Researcher: The site on this DUF5071 domain-containing protein from Bacilli mixes charged, polar and oily side chains across helices and loops. How does an antibody Fv cover the oily parts without stranding polar groups away from water?

The target is: MGIEDLIPKDKFDDSHIDELNTIDKIEVIPILGTLLGWLKDPNWPVAQALFPVLPRFQFELIDHILEIFHSSDDIWKNEILLLMANFDKENIVILAPEIKRIMTNPTSGERLEGTVDYAKTLLDKFAL

The starting Fv is: VH: QVQLQESGPGLVKPSQTLSLTCSFSGFSLSTSDQSYGWIRQPSGKGLEWLAHIYWNDEKMYNPSLKSRLTISKDTSKNQVSLKITSVTAADTAVYFCAHGRYYANRFDYWGQGTLVTVSS VL: DIQMTQSTSSLSASVGDRVTITCRASQSIFYRLNWYQQKPGKAVKLLIYYASVLKSGVPSRFSGSGSGTDYTLTISSLQQEDFATYFCQQLLKNVWTFGQGTKLEIK

The predicted pose of the binder on its target:
Amino acid sequence: MGIEDLIPKDKFDDSHIDELNTIDKIEVIPILGTLLGWLKDPNWPVAQALFPVLPRFQFELIDHILEIFHSSDDIWKNEILLLMANFDKENIVILAPEIKRIMTNPTSGERLEGTVDYAKTLLDKFAL
Amino acid sequence: QVQLQESGPGLVKPSQTLSLTCSFSGFSLSTSDQSYGWIRQPSGKGLEWLAHIYWNDEKMYNPSLKSRLTISKDTSKNQVSLKITSVTAADTAVYFCAHGRYYANRFDYWGQGTLVTVSS
Amino acid sequence: DIQMTQSTSSLSASVGDRVTITCRASQSIFYRLNWYQQKPGKAVKLLIYYASVLKSGVPSRFSGSGSGTDYTLTISSLQQEDFATYFCQQLLKNVWTFGQGTKLEIK
């Protein structure tokens, strides 16, 4: 089975997602950004199936997560902040400056979509 | 202020179709990115989710009841409706409508509920 | 399907008490849990979403915590208006299930 078979074909295609738990991490790296894109709508079955699996790759996801926090997709940011509740503290520390920026200097979209509250909750959880 | 009001028949005989309507005031059903739902509560029991309908007419049904449920939305009347076919005494409950943002996966606004009794 | 269990159906407490209400899922739900308050004759009110995020306008004495299968709602200093029934609700896999409810009564 090639790496391309692990990429969901549509919002309902969650049949191969459990395989991400056992495949060598280095083989998944090229598709991680694509997998994160499915979290843009947290109501999709594929998004909910990916949610418990993606923390396995928390270190490899850091640069993608920073790119998301610099985007204008505030719903996507909210789901990423919820995902990060399942990360180890050492990776949260790396991301902490951007999480704190959301708290102290939010964009208008981050304020409207409640992203500030998700960021506060995450920092409180990790005592940061 | 957003208000939701359930309207139903009160009493329904077994095997009939139960029809419920939720009327909205202070809010337009044409609003994007919204979710509307029906939840019921049998006397002395917990809440049971029945269905959602989204602003774009996509629908989700409780899988155990799906064959008997129809949810619909009429934007011009500002109403959301639920039908339950082939009712039995097990369908006796208080029926709530509720509303929230699609992406939030929660209902921020609930009606006060309407009692429907199924009896012969 | 995911079952939600509130093992305590009724809890007695006094004004000023610290109260905890528990909710257990039949499998891990990854913080996808809401808490609601229900009073007779009133609309159901959302208190906490995603396990721990306090809805705007809800008093700070309410808090939520937990992970995996085990979640709690805490009221740090119970007030007269807090006597109600409290429900948890899970939202994993787009099939919503509620706990049976915990009725909080005055002692």

Modeller: We can compare each candidate with the template, the best design so far. All structures and outcomes here come from computed predictions of the interface, not from measurements. Numbering is sequential along each chain, and antibody residues are marked VH or VL.

Researcher: What happens on changing VH tyrosine 103 to serine?

Modeller: This CDR-H3 tyrosine rests against target Asp41 and Ile75. Predicted binding is reduced, so the template stays. The candidate has no reliable docked arrangement, possibly because serine is too small to replace the ring's packing.

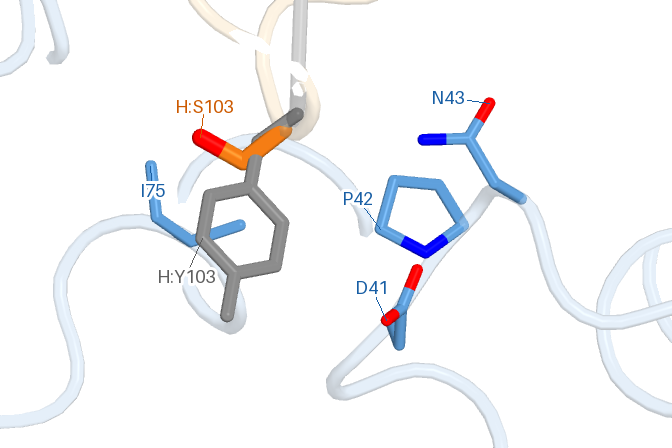
VH tyrosine 103 to serine, with the old side chain gray, the new one orange, and target Asp41, Pro42, Asn43 and Ile75 blue. The close-ups each come from a single predicted structure, whose polar contacts are dashed; the text counts only contacts that most of the models share.

Researcher: And VL valine 53 to isoleucine?

Modeller: The valine, in CDR-L2, lies against target Tyr118 and Thr121. The change is expected to help and enters the template. Isoleucine keeps both partners, and its extra carbon probably fills the space better.

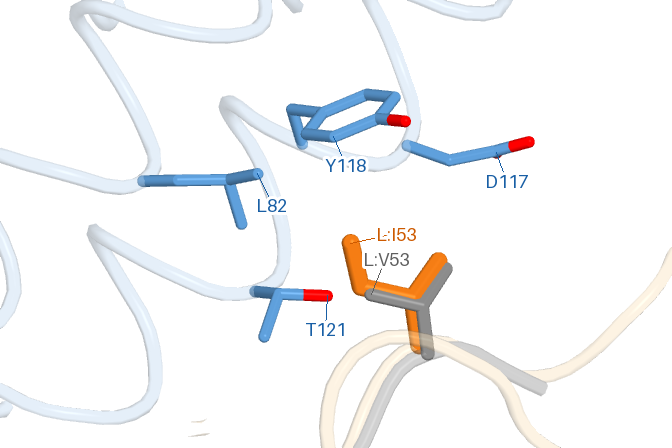
VL valine 53 to isoleucine, beside target Tyr118 and Thr121.

Researcher: What about VL lysine 93 to asparagine?

Modeller: This CDR-L3 residue makes a backbone hydrogen bond to target Gln48. Predicted binding is essentially unchanged, and the template keeps lysine. The bond persists with asparagine, which suggests that the side chain matters little to it.

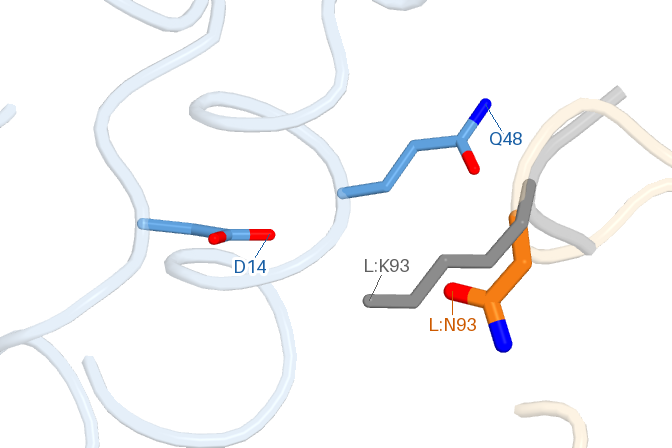
VL lysine 93 to asparagine, with target Asp14 and Gln48.

Researcher: How does VH tyrosine 102 to leucine fare?

Modeller: From CDR-H3, the tyrosine presses on target Asp41 and Asn43, with a hydrogen bond to the first and a backbone hydrogen bond to the second. Leucine is predicted to be severely damaging and is left out. The model cannot place this candidate confidently. Losing both a flat ring and a hydroxyl probably spoils the fit to this polar loop.

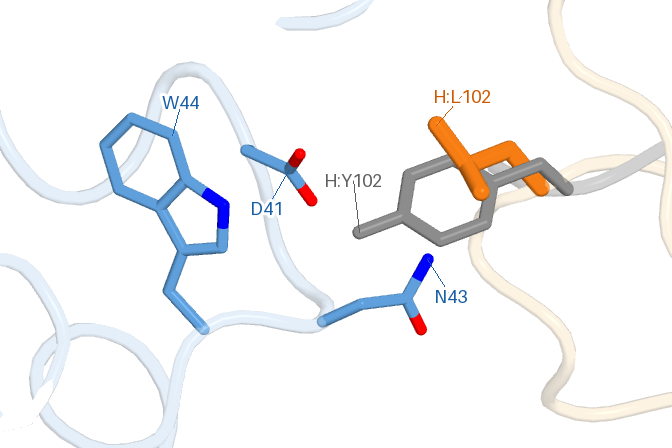
VH tyrosine 102 to leucine, overlaid on the template's pose near target Asp41, Asn43 and Trp44.

Researcher: What of VL tyrosine 31 to leucine?

Modeller: This CDR-L1 tyrosine contacts target Ala85 and Asn86 and hydrogen-bonds to target Lys125. Predicted binding is improved, and leucine is carried forward. It only grazes target Leu82, Ala85 and Asn86, so the contacts do not explain the gain.

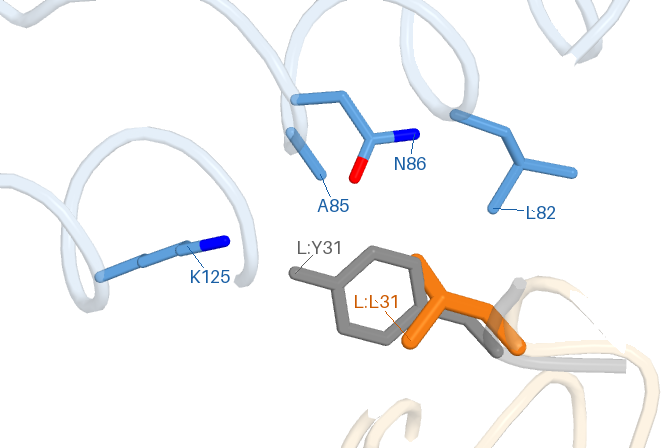
VL tyrosine 31 to leucine, with target Leu82, Ala85, Asn86 and Lys125.

Researcher: Suppose we change VH tyrosine 103 to asparagine.

Modeller: The ring still meets target Asp41 and Ile75. By the model, this candidate is far less likely to bind, so tyrosine stays. No dependable pose emerges; like serine, a small polar amide probably cannot cover the same surface.

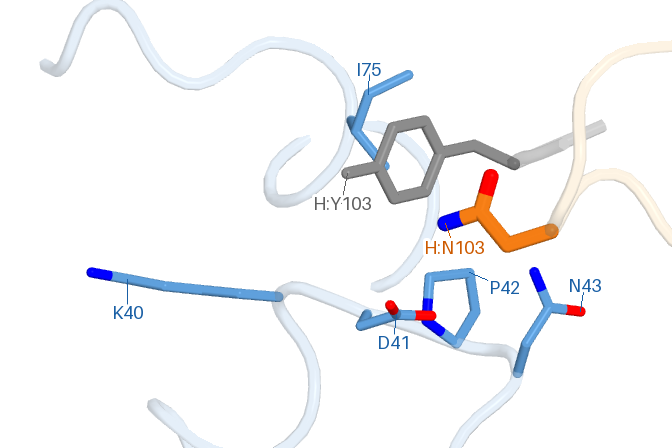
VH tyrosine 103 to asparagine, overlaid on the template's pose near target Asp41, Pro42 and Ile75.

Researcher: And VL isoleucine 53 to leucine?

Modeller: Isoleucine touches target Asp117, Tyr118 and Thr121. Predicted binding is greatly improved, making this the template. Leucine sits against target Tyr118 and Thr121, while VL Phe30, Leu31 and Arg32 gain packing with target Asn86, Ala85 and Phe51, respectively. VH Tyr103 loses target Asp41, and the hydrogen bonds of VH Asn105 and VL Lys93 disappear. Leucine is the same size but branches farther from the backbone, which may let VL settle better.

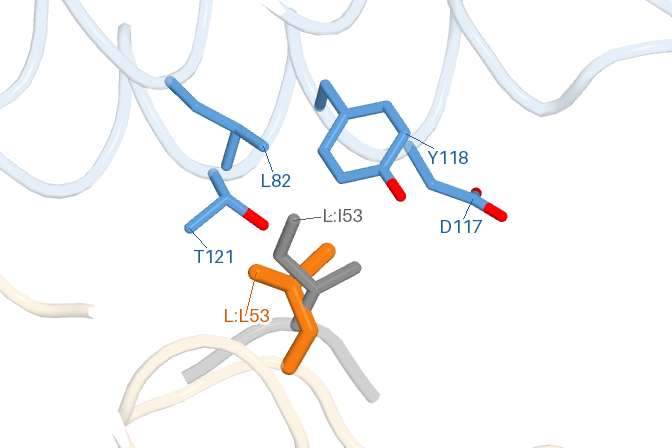
VL isoleucine 53 to leucine, beside target Asp117, Tyr118 and Thr121.

Researcher: What does VH arginine 101 to glutamine do?

Modeller: This CDR-H3 arginine forms a salt bridge with target Glu113. The change is expected to hurt badly and is not kept. Neutral glutamine finds no lasting partner, and VL Tyr50 loses target Tyr118. Some contacts return elsewhere, but apparently cannot replace the charge pair.

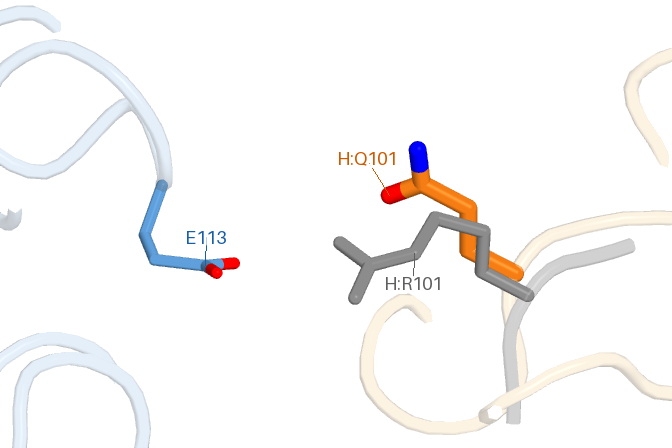
VH arginine 101 to glutamine, with target Glu113.

Researcher: And VH glutamate 58 to lysine?

Modeller: The glutamate, in CDR-H2, makes a salt bridge to target Lys11. Predicted binding is sharply reduced, and the template stands. The change puts two positive charges close together, so repulsion probably replaces attraction.

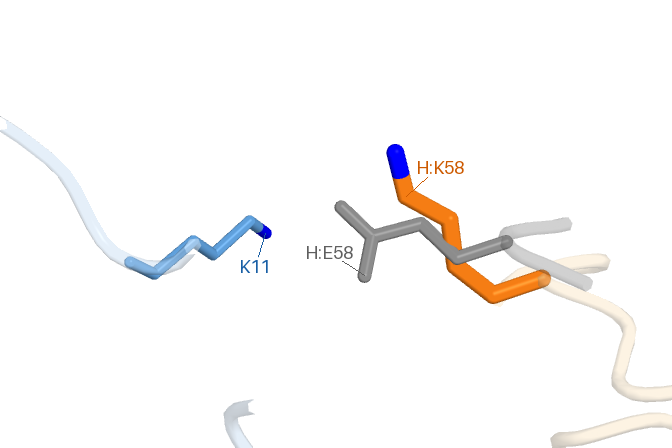
VH glutamate 58 to lysine, with target Lys11.

Researcher: How about VH tyrosine 103 to methionine?

Modeller: In this template, the tyrosine leans on target Pro42 and Ile75. Methionine is predicted to be highly damaging, so tyrosine remains. Although methionine reaches target Asp41, Pro42 and Ile75, VL Phe30, Leu31 and Tyr50 all lose some packing. A rigid ring may support the whole interface in a way that flexible or small side chains cannot.

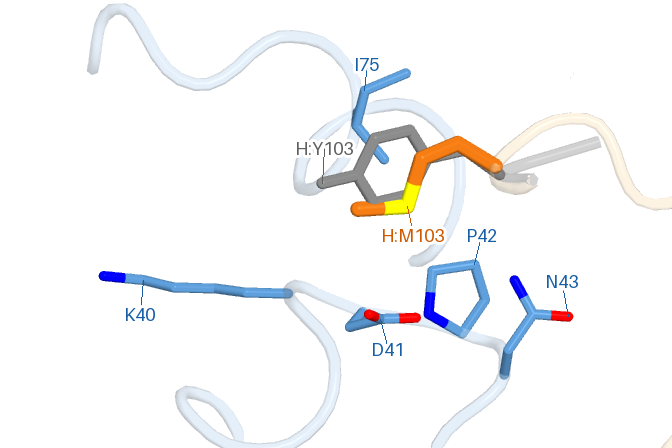
VH tyrosine 103 to methionine, beside target Asp41, Pro42 and Ile75.

Researcher: What follows from VH serine 35 to arginine?

Modeller: This CDR-H1 serine has no consistent contact with the target. Arginine is predicted to be advantageous and joins the template. It hydrogen-bonds to target Asn43, probably because its length spans a gap that serine cannot.

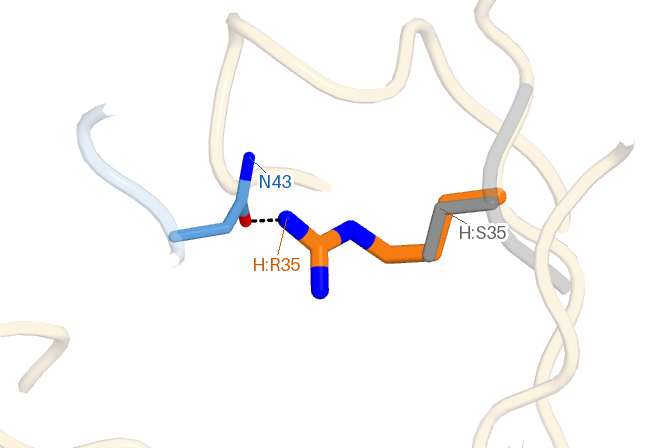
VH serine 35 to arginine, with target Asn43.

Researcher: And VH asparagine 105 to leucine?

Modeller: The asparagine, in CDR-H3, just brushes target Pro42 and Asn43. The model makes this candidate more likely to bind, and it becomes the template. Leucine nestles against target Pro42, whose nonpolar ring plausibly suits it better than an amide. VL Leu92 also gains target Pro52, though VH Tyr103 and VL Asn94 lose packing with target Pro42 and Gln48, respectively.

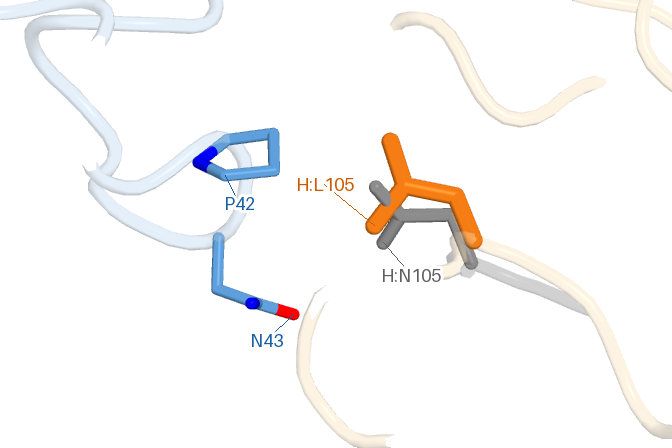
VH asparagine 105 to leucine, beside target Pro42 and Asn43.

Researcher: What about VL leucine 92 to lysine?

Modeller: That CDR-L3 leucine now rests on target Pro52. Predicted binding is greatly reduced, so leucine is retained. Lysine merely skims target Gln48, and VL Phe30 loses target Phe51 and Asn86, although VL Tyr50 picks up target Phe51. A charge seems poorly suited to this oily patch.

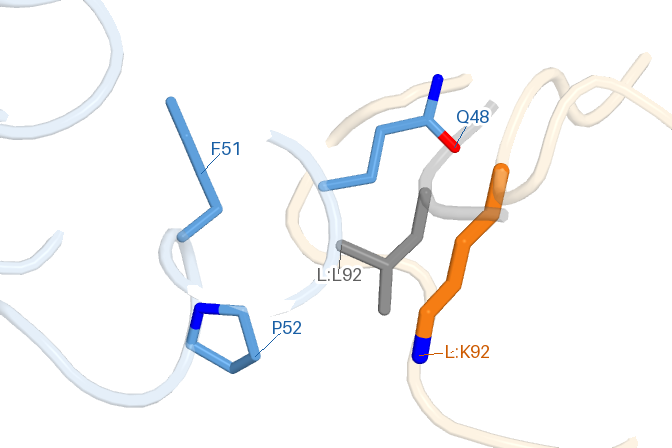
VL leucine 92 to lysine, with target Gln48, Phe51 and Pro52.

Researcher: And VH arginine 35 to tyrosine?

Modeller: The arginine hydrogen-bonds to target Asn43. Replacing it is expected to hurt, and the template keeps it. Tyrosine makes no stable contact, perhaps because its stiff ring cannot bring a polar group to the same spot.

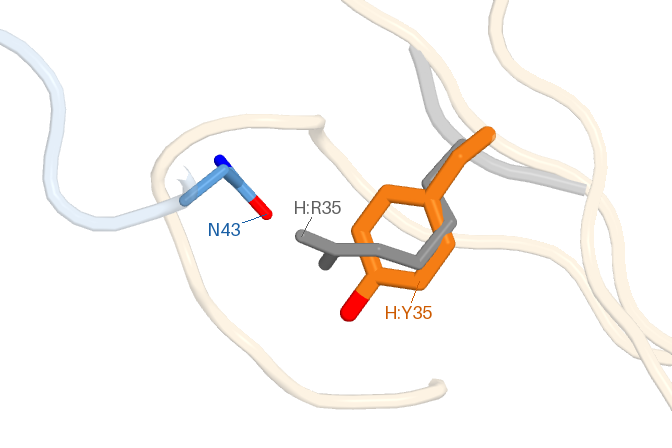
VH arginine 35 to tyrosine, with target Asn43.

Researcher: Which design comes out best overall?

Modeller: It carries VH Arg35 and Leu105 with VL Leu31 and Leu53, and its predicted binding is greatly improved over the start, with a confidently modelled interface.

Its sequence is: VH: QVQLQESGPGLVKPSQTLSLTCSFSGFSLSTSDQRYGWIRQPSGKGLEWLAHIYWNDEKMYNPSLKSRLTISKDTSKNQVSLKITSVTAADTAVYFCAHGRYYALRFDYWGQGTLVTVSS VL: DIQMTQSTSSLSASVGDRVTITCRASQSIFLRLNWYQQKPGKAVKLLIYYASLLKSGVPSRFSGSGSGTDYTLTISSLQQEDFATYFCQQLLKNVWTFGQGTKLEIK

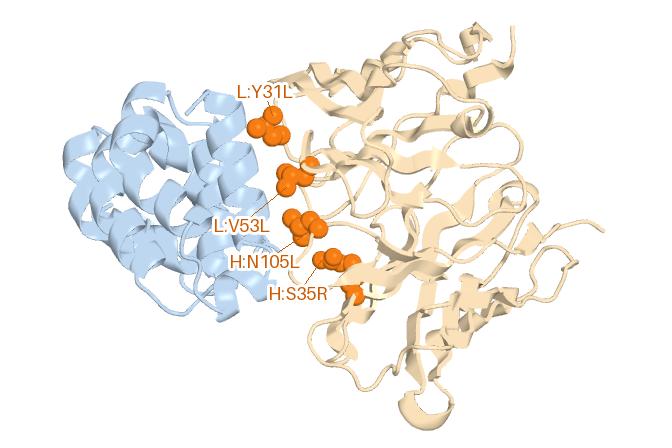
The whole final complex, with the target pale blue, the Fv pale orange, and side chains that differ from the start as orange spheres.

Researcher: So what does this target want from a binder?

Modeller: In VH, the predictions favor complementary charges: Arg101 for target Glu113, and Glu58 for target Lys11. Around the target loop from Asp41 to Asn43 and nearby Ile75, they favor the aromatic rings of VH Tyr102 and Tyr103, a long hydrogen-bond donor in VH Arg35, and nonpolar VH Leu105.

In VL, they favor leucines: Leu53 against target Tyr118 and Thr121, Leu92 against target Pro52, and Leu31 beside target Ala85. VL Phe30, Tyr49 and Tyr50 add packing, VL Arg32 pairs with target Glu79, and VL Asn94 hydrogen-bonds to target Gln48, though no candidate varies these.

By the model, avoid neutralizing VH Arg101, reversing the charge of VH Glu58, trading either CDR-H3 tyrosine at this interface for a nonaromatic residue, or putting lysine against target Pro52.